# Designing an antibody Fv against a bacterial DUF4160 domain-containing protein

Target, a bacterial DUF4160 domain-containing protein: MVQISWFYGIKISMFYDEHLPPHFHVEYGEYHAIVDIQKAVIIKGQLPKKQASLVIAWTFLHQDELMDNWHNAYHKKELFKIDPLR

Starting binder, with heavy (HC) and light (LC) chains each numbered sequentially: VH: EVQLVESGGGLVQPGGSLRLSCAASGFYLSIKYINWVRQAPGKGLEWVGEINSMGGDVTTHYAESVKGRFTISRDDSKNSLYLQMNSLKTEDTAVYYCARTRFTVRNYNLVPSGLDPWGQGTTVTVSS VL: DIVMTQTPLSLSVTPGQPASISCKSSQSLVDSNGNTYLNWVLQKPGQSPQRLIYEVSNRASGVPDRFSGSGSGTDFTLKISRVEAEDVGVYYCMQVLSLPTFGQGTKLEIK

All structures and changes in binding described here were computed, not measured.

## Trial 1

For HC Y28R, the prediction was that binding stayed flat. In CDR-H1, HC Tyr28 had rested against target Asp64 and Met67. Arginine kept the backbone hydrogen bond to Asp64 and exchanged that packing for salt bridges with target Asp64 and Asp68. Nearby, HC Ser30 and Ile31 lost some contacts, which may have offset the favorable charge pairing. The starting design remained the incumbent.

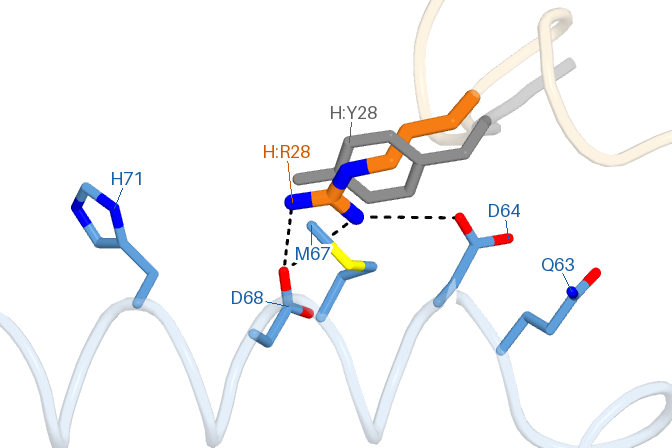
HC Y28R, with the old side chain gray, the new one orange, and target residues including Asp64, Met67 and Asp68 blue. Each close-up shows one of several predicted models, with close polar atoms joined by dashes; the discussion ignores those that don't recur across predictions.

## Trial 2

In the HC Y28T, I31D, V105I and Y108W variant, predicted binding was far weaker than in the incumbent. HC Ile31 had lain against target Lys39, Ala40, Phe60 and Gln63. In CDR-H3, HC Val105 had met target Leu61 and Leu85, and HC Tyr108 target Tyr8 and Leu54. The variant could not be placed reliably. Putting aspartate on a partly nonpolar surface may have been costly, but no substitution was tested separately, and none was kept.

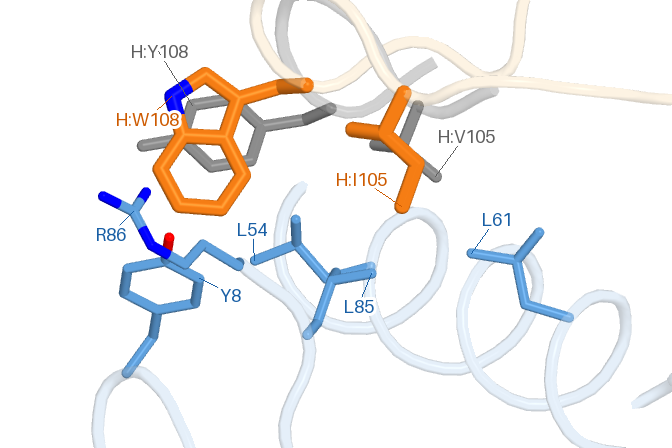
HC Y108W and V105I, overlaid on the earlier pose, near target Tyr8, Leu54, Leu61 and Leu85.

## Trial 3

With HC T104R in place, the binder was predicted to match the incumbent. Neither threonine nor arginine at this CDR-H3 position touched the target consistently, so the new charge apparently found no partner. Threonine stayed.

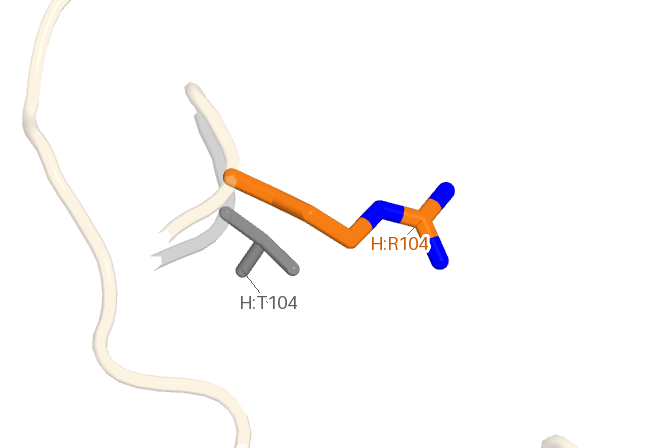
HC T104R, with no target residue close enough to be drawn.

## Trial 4

HC I31F rendered the binder less potent in predicted binding. Isoleucine had fitted against target Lys39, Ala40, Phe60 and Gln63, whereas the phenylalanine variant had no dependable pose. The larger, rigid ring may have been hard to accommodate with the rest of the binder unchanged. The incumbent stood.

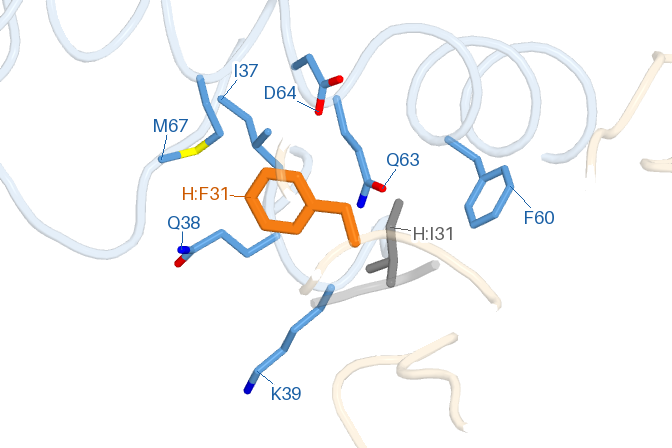
HC I31F among target Gln38, Lys39, Phe60, Gln63, Asp64 and Met67.

## Trial 5

The computed verdict on HC I31L, K32L, G55L and V105K was that they seemed to hurt binding badly. HC Lys32 had formed a hydrogen bond with target Gln63 and a salt bridge with Asp64, neither of which a leucine side chain can make. V105K put a charge where valine had met target Leu61 and Leu85. Either could have mattered, but the pose was too uncertain to separate them from the changes at HC 31 and 55. The set was dropped.

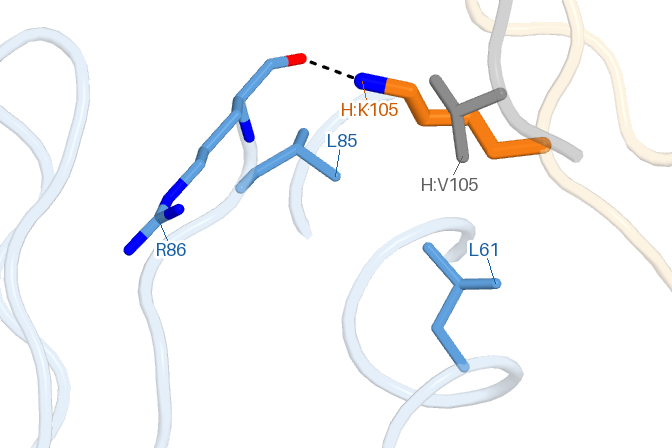
HC V105K near target Leu61, Leu85 and Arg86.

## Trial 6

When the binder took on HC Y28R, I31F, Y33F and G55Q, its predicted engagement with the target was enhanced. HC Arg28 formed salt bridges with target Asp64 and Asp68, and also hydrogen-bonded to the Asp64 backbone. HC Phe31 lay against target Gln38, Gln63, Asp64 and Met67, a shift from the patch isoleucine had covered. HC Phe33 retained tyrosine's contact with target Phe60. In CDR-H2, HC Gln55 leaned on target Val41, which glycine had only grazed. Hydrogen bonds from HC Ser30 and Lys32 to target Gln63 were lost, as was the contact of HC Met54 with target Ala40.

Alone, Y28R had been neutral and I31F harmful, so the gain probably depended on their context or on the other substitutions. All four were carried forward in the new incumbent.

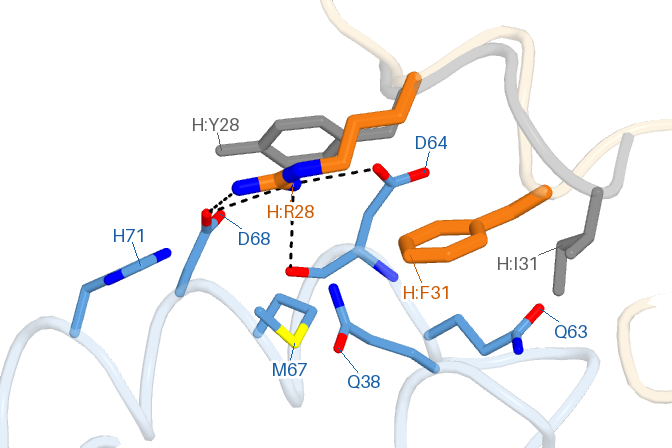
HC I31F and Y28R, with the old binder overlaid on the new pose, near target Gln38, Gln63, Asp64, Met67 and Asp68.

## Trial 7

For HC F33H, the call was no change in predicted binding. Histidine sat against target Phe60 as phenylalanine had, and HC Gln55 gained a backbone hydrogen bond with target Lys39. Tyrosine had also reached Phe60, suggesting that several flat rings could serve here. HC Phe33 was retained.

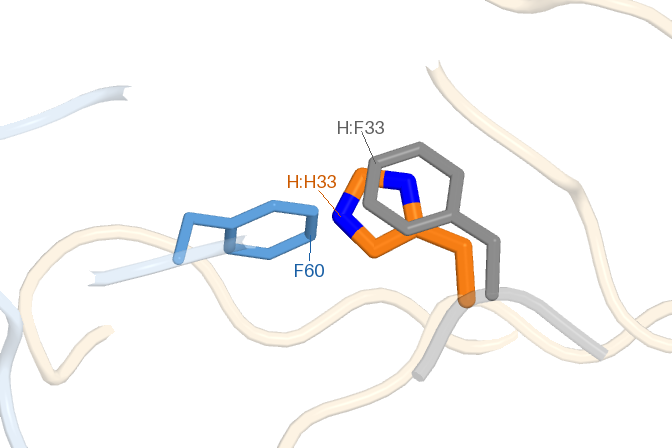
HC F33H beside target Phe60.

## Trial 8

In the HC M54F variant, the modelled bond with the target was stronger than in the incumbent. Both side chains at this CDR-H2 position touched target Phe60, but a rigid aromatic ring plausibly suited it better than flexible methionine. The neighboring HC Gln55 also gained hydrogen bonds to the backbone of target Lys39 and Ala40. This variant became the incumbent.

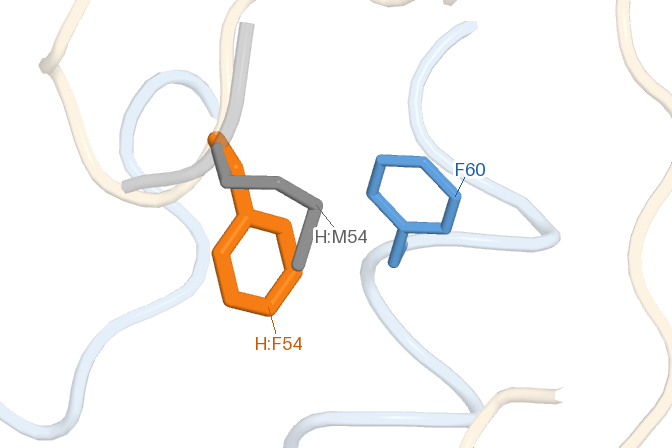
HC M54F beside target Phe60.

## Trial 9

With LC S32D in place, the binder appeared to equal the incumbent in computed binding. This CDR-L1 position made no lasting target contact as serine or aspartate, which probably explains the indifference. The substitution was not adopted.

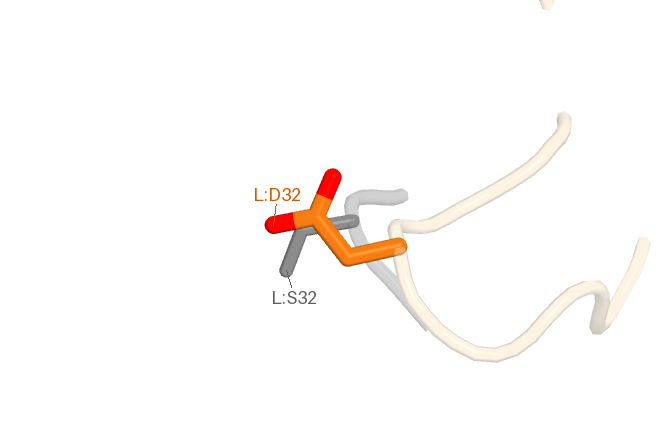
LC S32D, with no target residue near enough to show.

## Trial 10

HC N109W made the binder more potent in predicted binding. Asparagine at this CDR-H3 position had no stable contact, whereas tryptophan lay across Ser53, Ile56 and Ala57 on a target helix. Small side chains such as serine and alanine can leave room for a broad ring, so the indole likely buried surface that had gone unused. Although HC Val105 lost its contact with target Ala57, the variant became the incumbent.

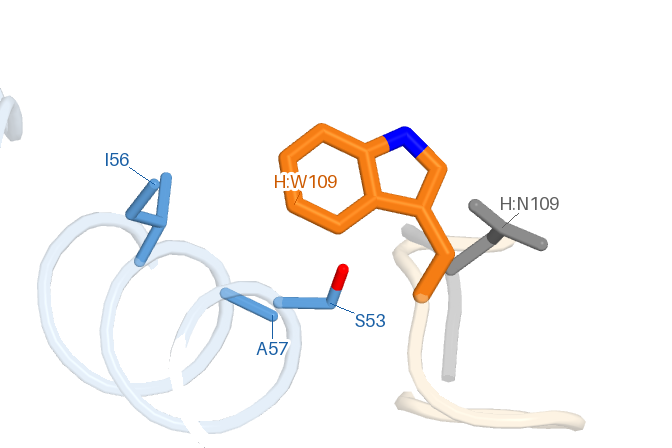
HC N109W beside target Ser53, Ile56 and Ala57.

## Trial 11

The prediction for HC W109Y was that it hurt binding severely. Tyrosine did not maintain tryptophan's contacts with target Ser53, Ile56 and Ala57. Being aromatic was apparently insufficient, and the size and shape of the fused rings seemed to matter. Tryptophan stayed.

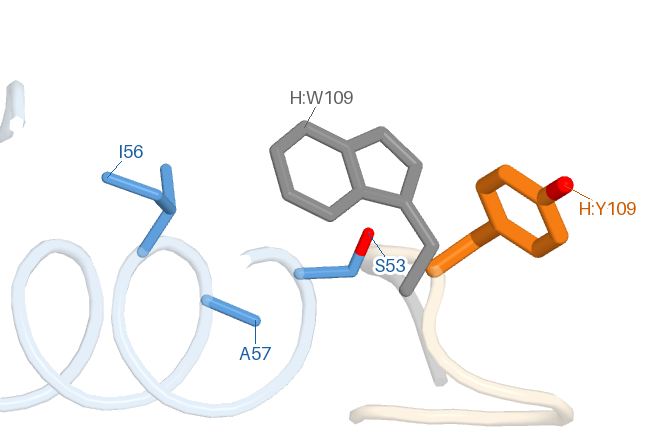
HC W109Y beside target Ser53, Ile56 and Ala57.

## Trial 12

If the binder took on HC R28Y, F31L, Q55G and W109K, its engagement was expected to be greatly impaired. HC Tyr28 hydrogen-bonded to target Asp64 and Asp68 but lacked arginine's salt bridges. HC Leu31 kept target Gln38 and Gln63 while losing Asp64 and Met67. HC Gly55 exchanged contacts with target Ala40 and Val41 for a backbone hydrogen bond with Lys39, and HC Lys109 made none of tryptophan's contacts. Any of these losses could have contributed, and the incumbent stood.

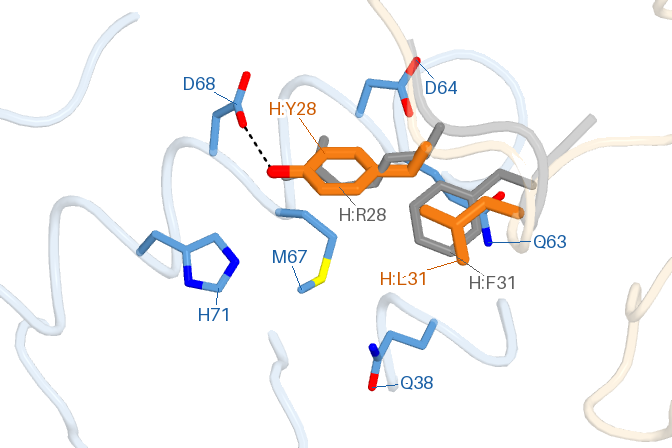
HC R28Y and F31L near target Gln38, Gln63, Asp64, Met67 and Asp68.

## Trial 13

For HC F27L, F31R, F103E and Y108S, predicted binding was sharply down. HC Phe27 had only brushed target Asp64, but HC Phe31 had covered the patch around target Met67, HC Phe103 had met target Phe60, and HC Tyr108 had rested on target Lys50 and Leu54. No trustworthy pose emerged. Replacing the packed rings with charged or small polar groups presumably removed too much nonpolar contact, and the set was discarded.

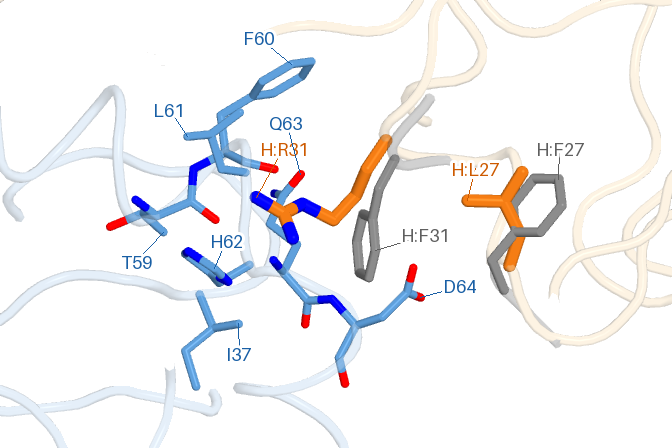
HC F31R and F27L, overlaid on the earlier pose, near target Phe60, Gln63 and Asp64.

## Trial 14

In the HC F31I, Q55G, Y108G and W109T variant, computed binding was much weaker than in the incumbent. Every substituted side chain shrank. HC Ile31 reached only target Phe60 and Gln63, the glycines merely skimmed the surface, and HC Thr109 lost tryptophan's hold on the helix. New packing of HC Arg28 on target Met67 and HC Phe54 on target Ile56 apparently could not compensate. Nothing was carried forward.

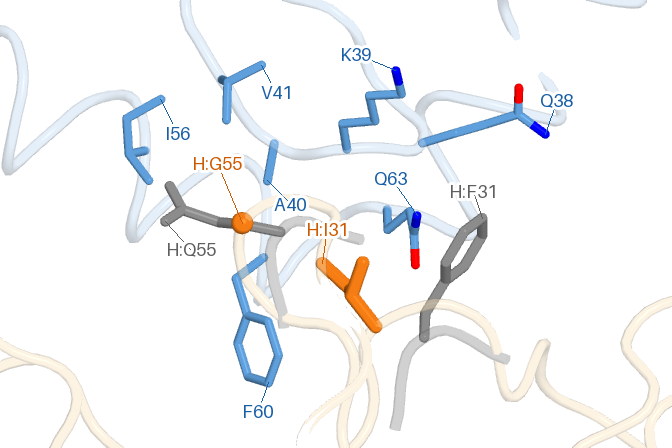
HC F31I and Q55G near target Gln38, Lys39, Ala40, Val41, Phe60 and Gln63.

## Trial 15

With HC R28L, F31L, F33Y and Y108R in place, the binder was predicted to fall far short of the incumbent. Its placement was uncertain, so the causes could only be inferred. HC Leu28 could not pair with target Asp64 and Asp68, HC Leu31 offered less surface than phenylalanine, and HC Arg108 may have been repelled by target Lys50, which tyrosine had touched. The incumbent was kept.

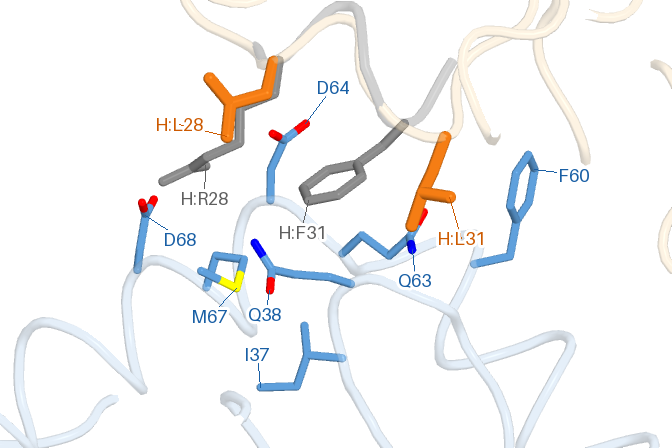
HC F31L and R28L, overlaid on the earlier pose, near target Gln63, Asp64, Met67 and Asp68.

## Trial 16

HC W109S left the binder less potent in modelled binding. Serine lost the contacts with target Ser53, Ile56 and Ala57, although HC Val105 returned to Ala57. The penalty was milder than with tyrosine, a difference the contacts did not clearly explain. Tryptophan was again retained.

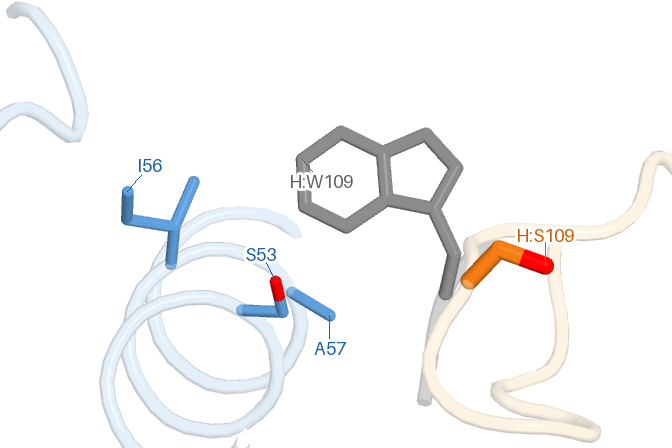
HC W109S beside target Ser53, Ile56 and Ala57.

## Trial 17

The computed verdict on HC R28K, F54W, Q55W and L110F was that they seemed to damage binding greatly. Lysine preserved the charge at HC 28, while the other substitutions added bulk at occupied sites. HC Phe54 had touched target Phe60, HC Gln55 target Ala40 and Val41, and HC Leu110 target Ala57, Phe60 and Leu61. Crowding was a plausible cause, but there was no reliable pose to confirm it. The incumbent remained.

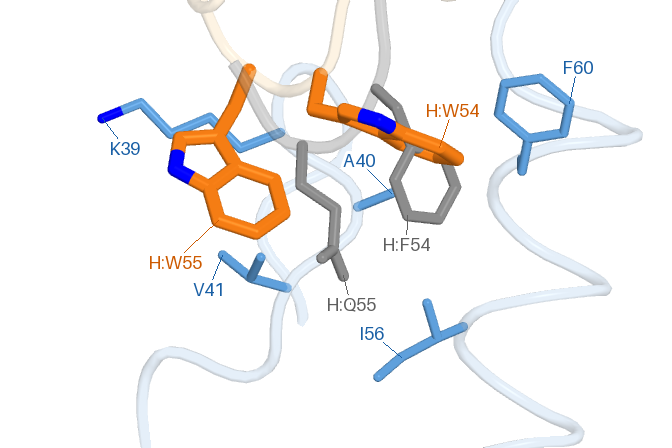
HC Q55W and F54W, overlaid on the earlier pose, near target Lys39, Ala40, Val41, Ile56 and Phe60.

## The resulting design and what the target favored

The best design came from trial 10 and carried HC Y28R, I31F, Y33F, M54F, G55Q and N109W. It was predicted to bind far better than the start, through a confidently modelled interface.

Final sequence: VH: EVQLVESGGGLVQPGGSLRLSCAASGFRLSFKFINWVRQAPGKGLEWVGEINSFQGDVTTHYAESVKGRFTISRDDSKNSLYLQMNSLKTEDTAVYYCARTRFTVRNYWLVPSGLDPWGQGTTVTVSS VL: DIVMTQTPLSLSVTPGQPASISCKSSQSLVDSNGNTYLNWVLQKPGQSPQRLIYEVSNRASGVPDRFSGSGSGTDFTLKISRVEAEDVGVYYCMQVLSLPTFGQGTKLEIK

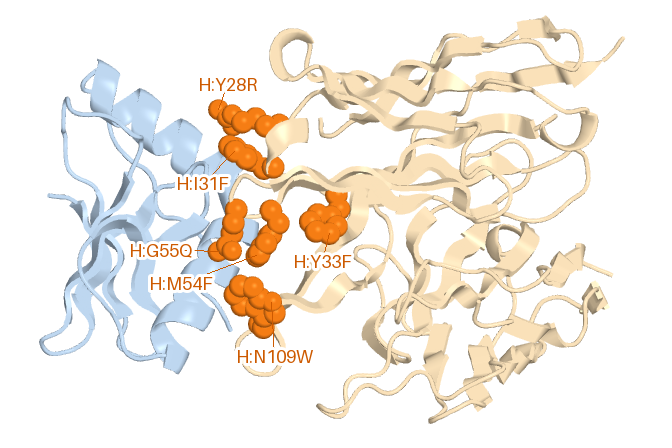
The final complex, with the target pale blue, the binder pale orange, and side chains that differ from the start as orange spheres.

The predictions favored a largely nonpolar heavy-chain surface centered on target Phe60. HC Phe33, Phe54, Phe103 and Leu110 surrounded that residue, with histidine tolerated at HC 33 and phenylalanine preferred to methionine at HC 54. HC 109 called for tryptophan against target Ser53, Ile56 and Ala57, the preference best supported by single substitutions.

Other preferences rested on combined changes. These were arginine at HC 28 and lysine at HC 32 facing the acidic patch around target Asp64, glutamine at HC 55 beside target Ala40 and Val41, and HC Val105 and Tyr108 against target leucines. Phenylalanine at HC 31 was favored only together with its accompanying substitutions.

The predictions argued against replacing HC Trp109, and against combinations that put charges on nonpolar patches, removed packed rings or enlarged several already fitted side chains at once. Adding charge away from the contact surface, at HC 104 or LC 32, brought no predicted benefit.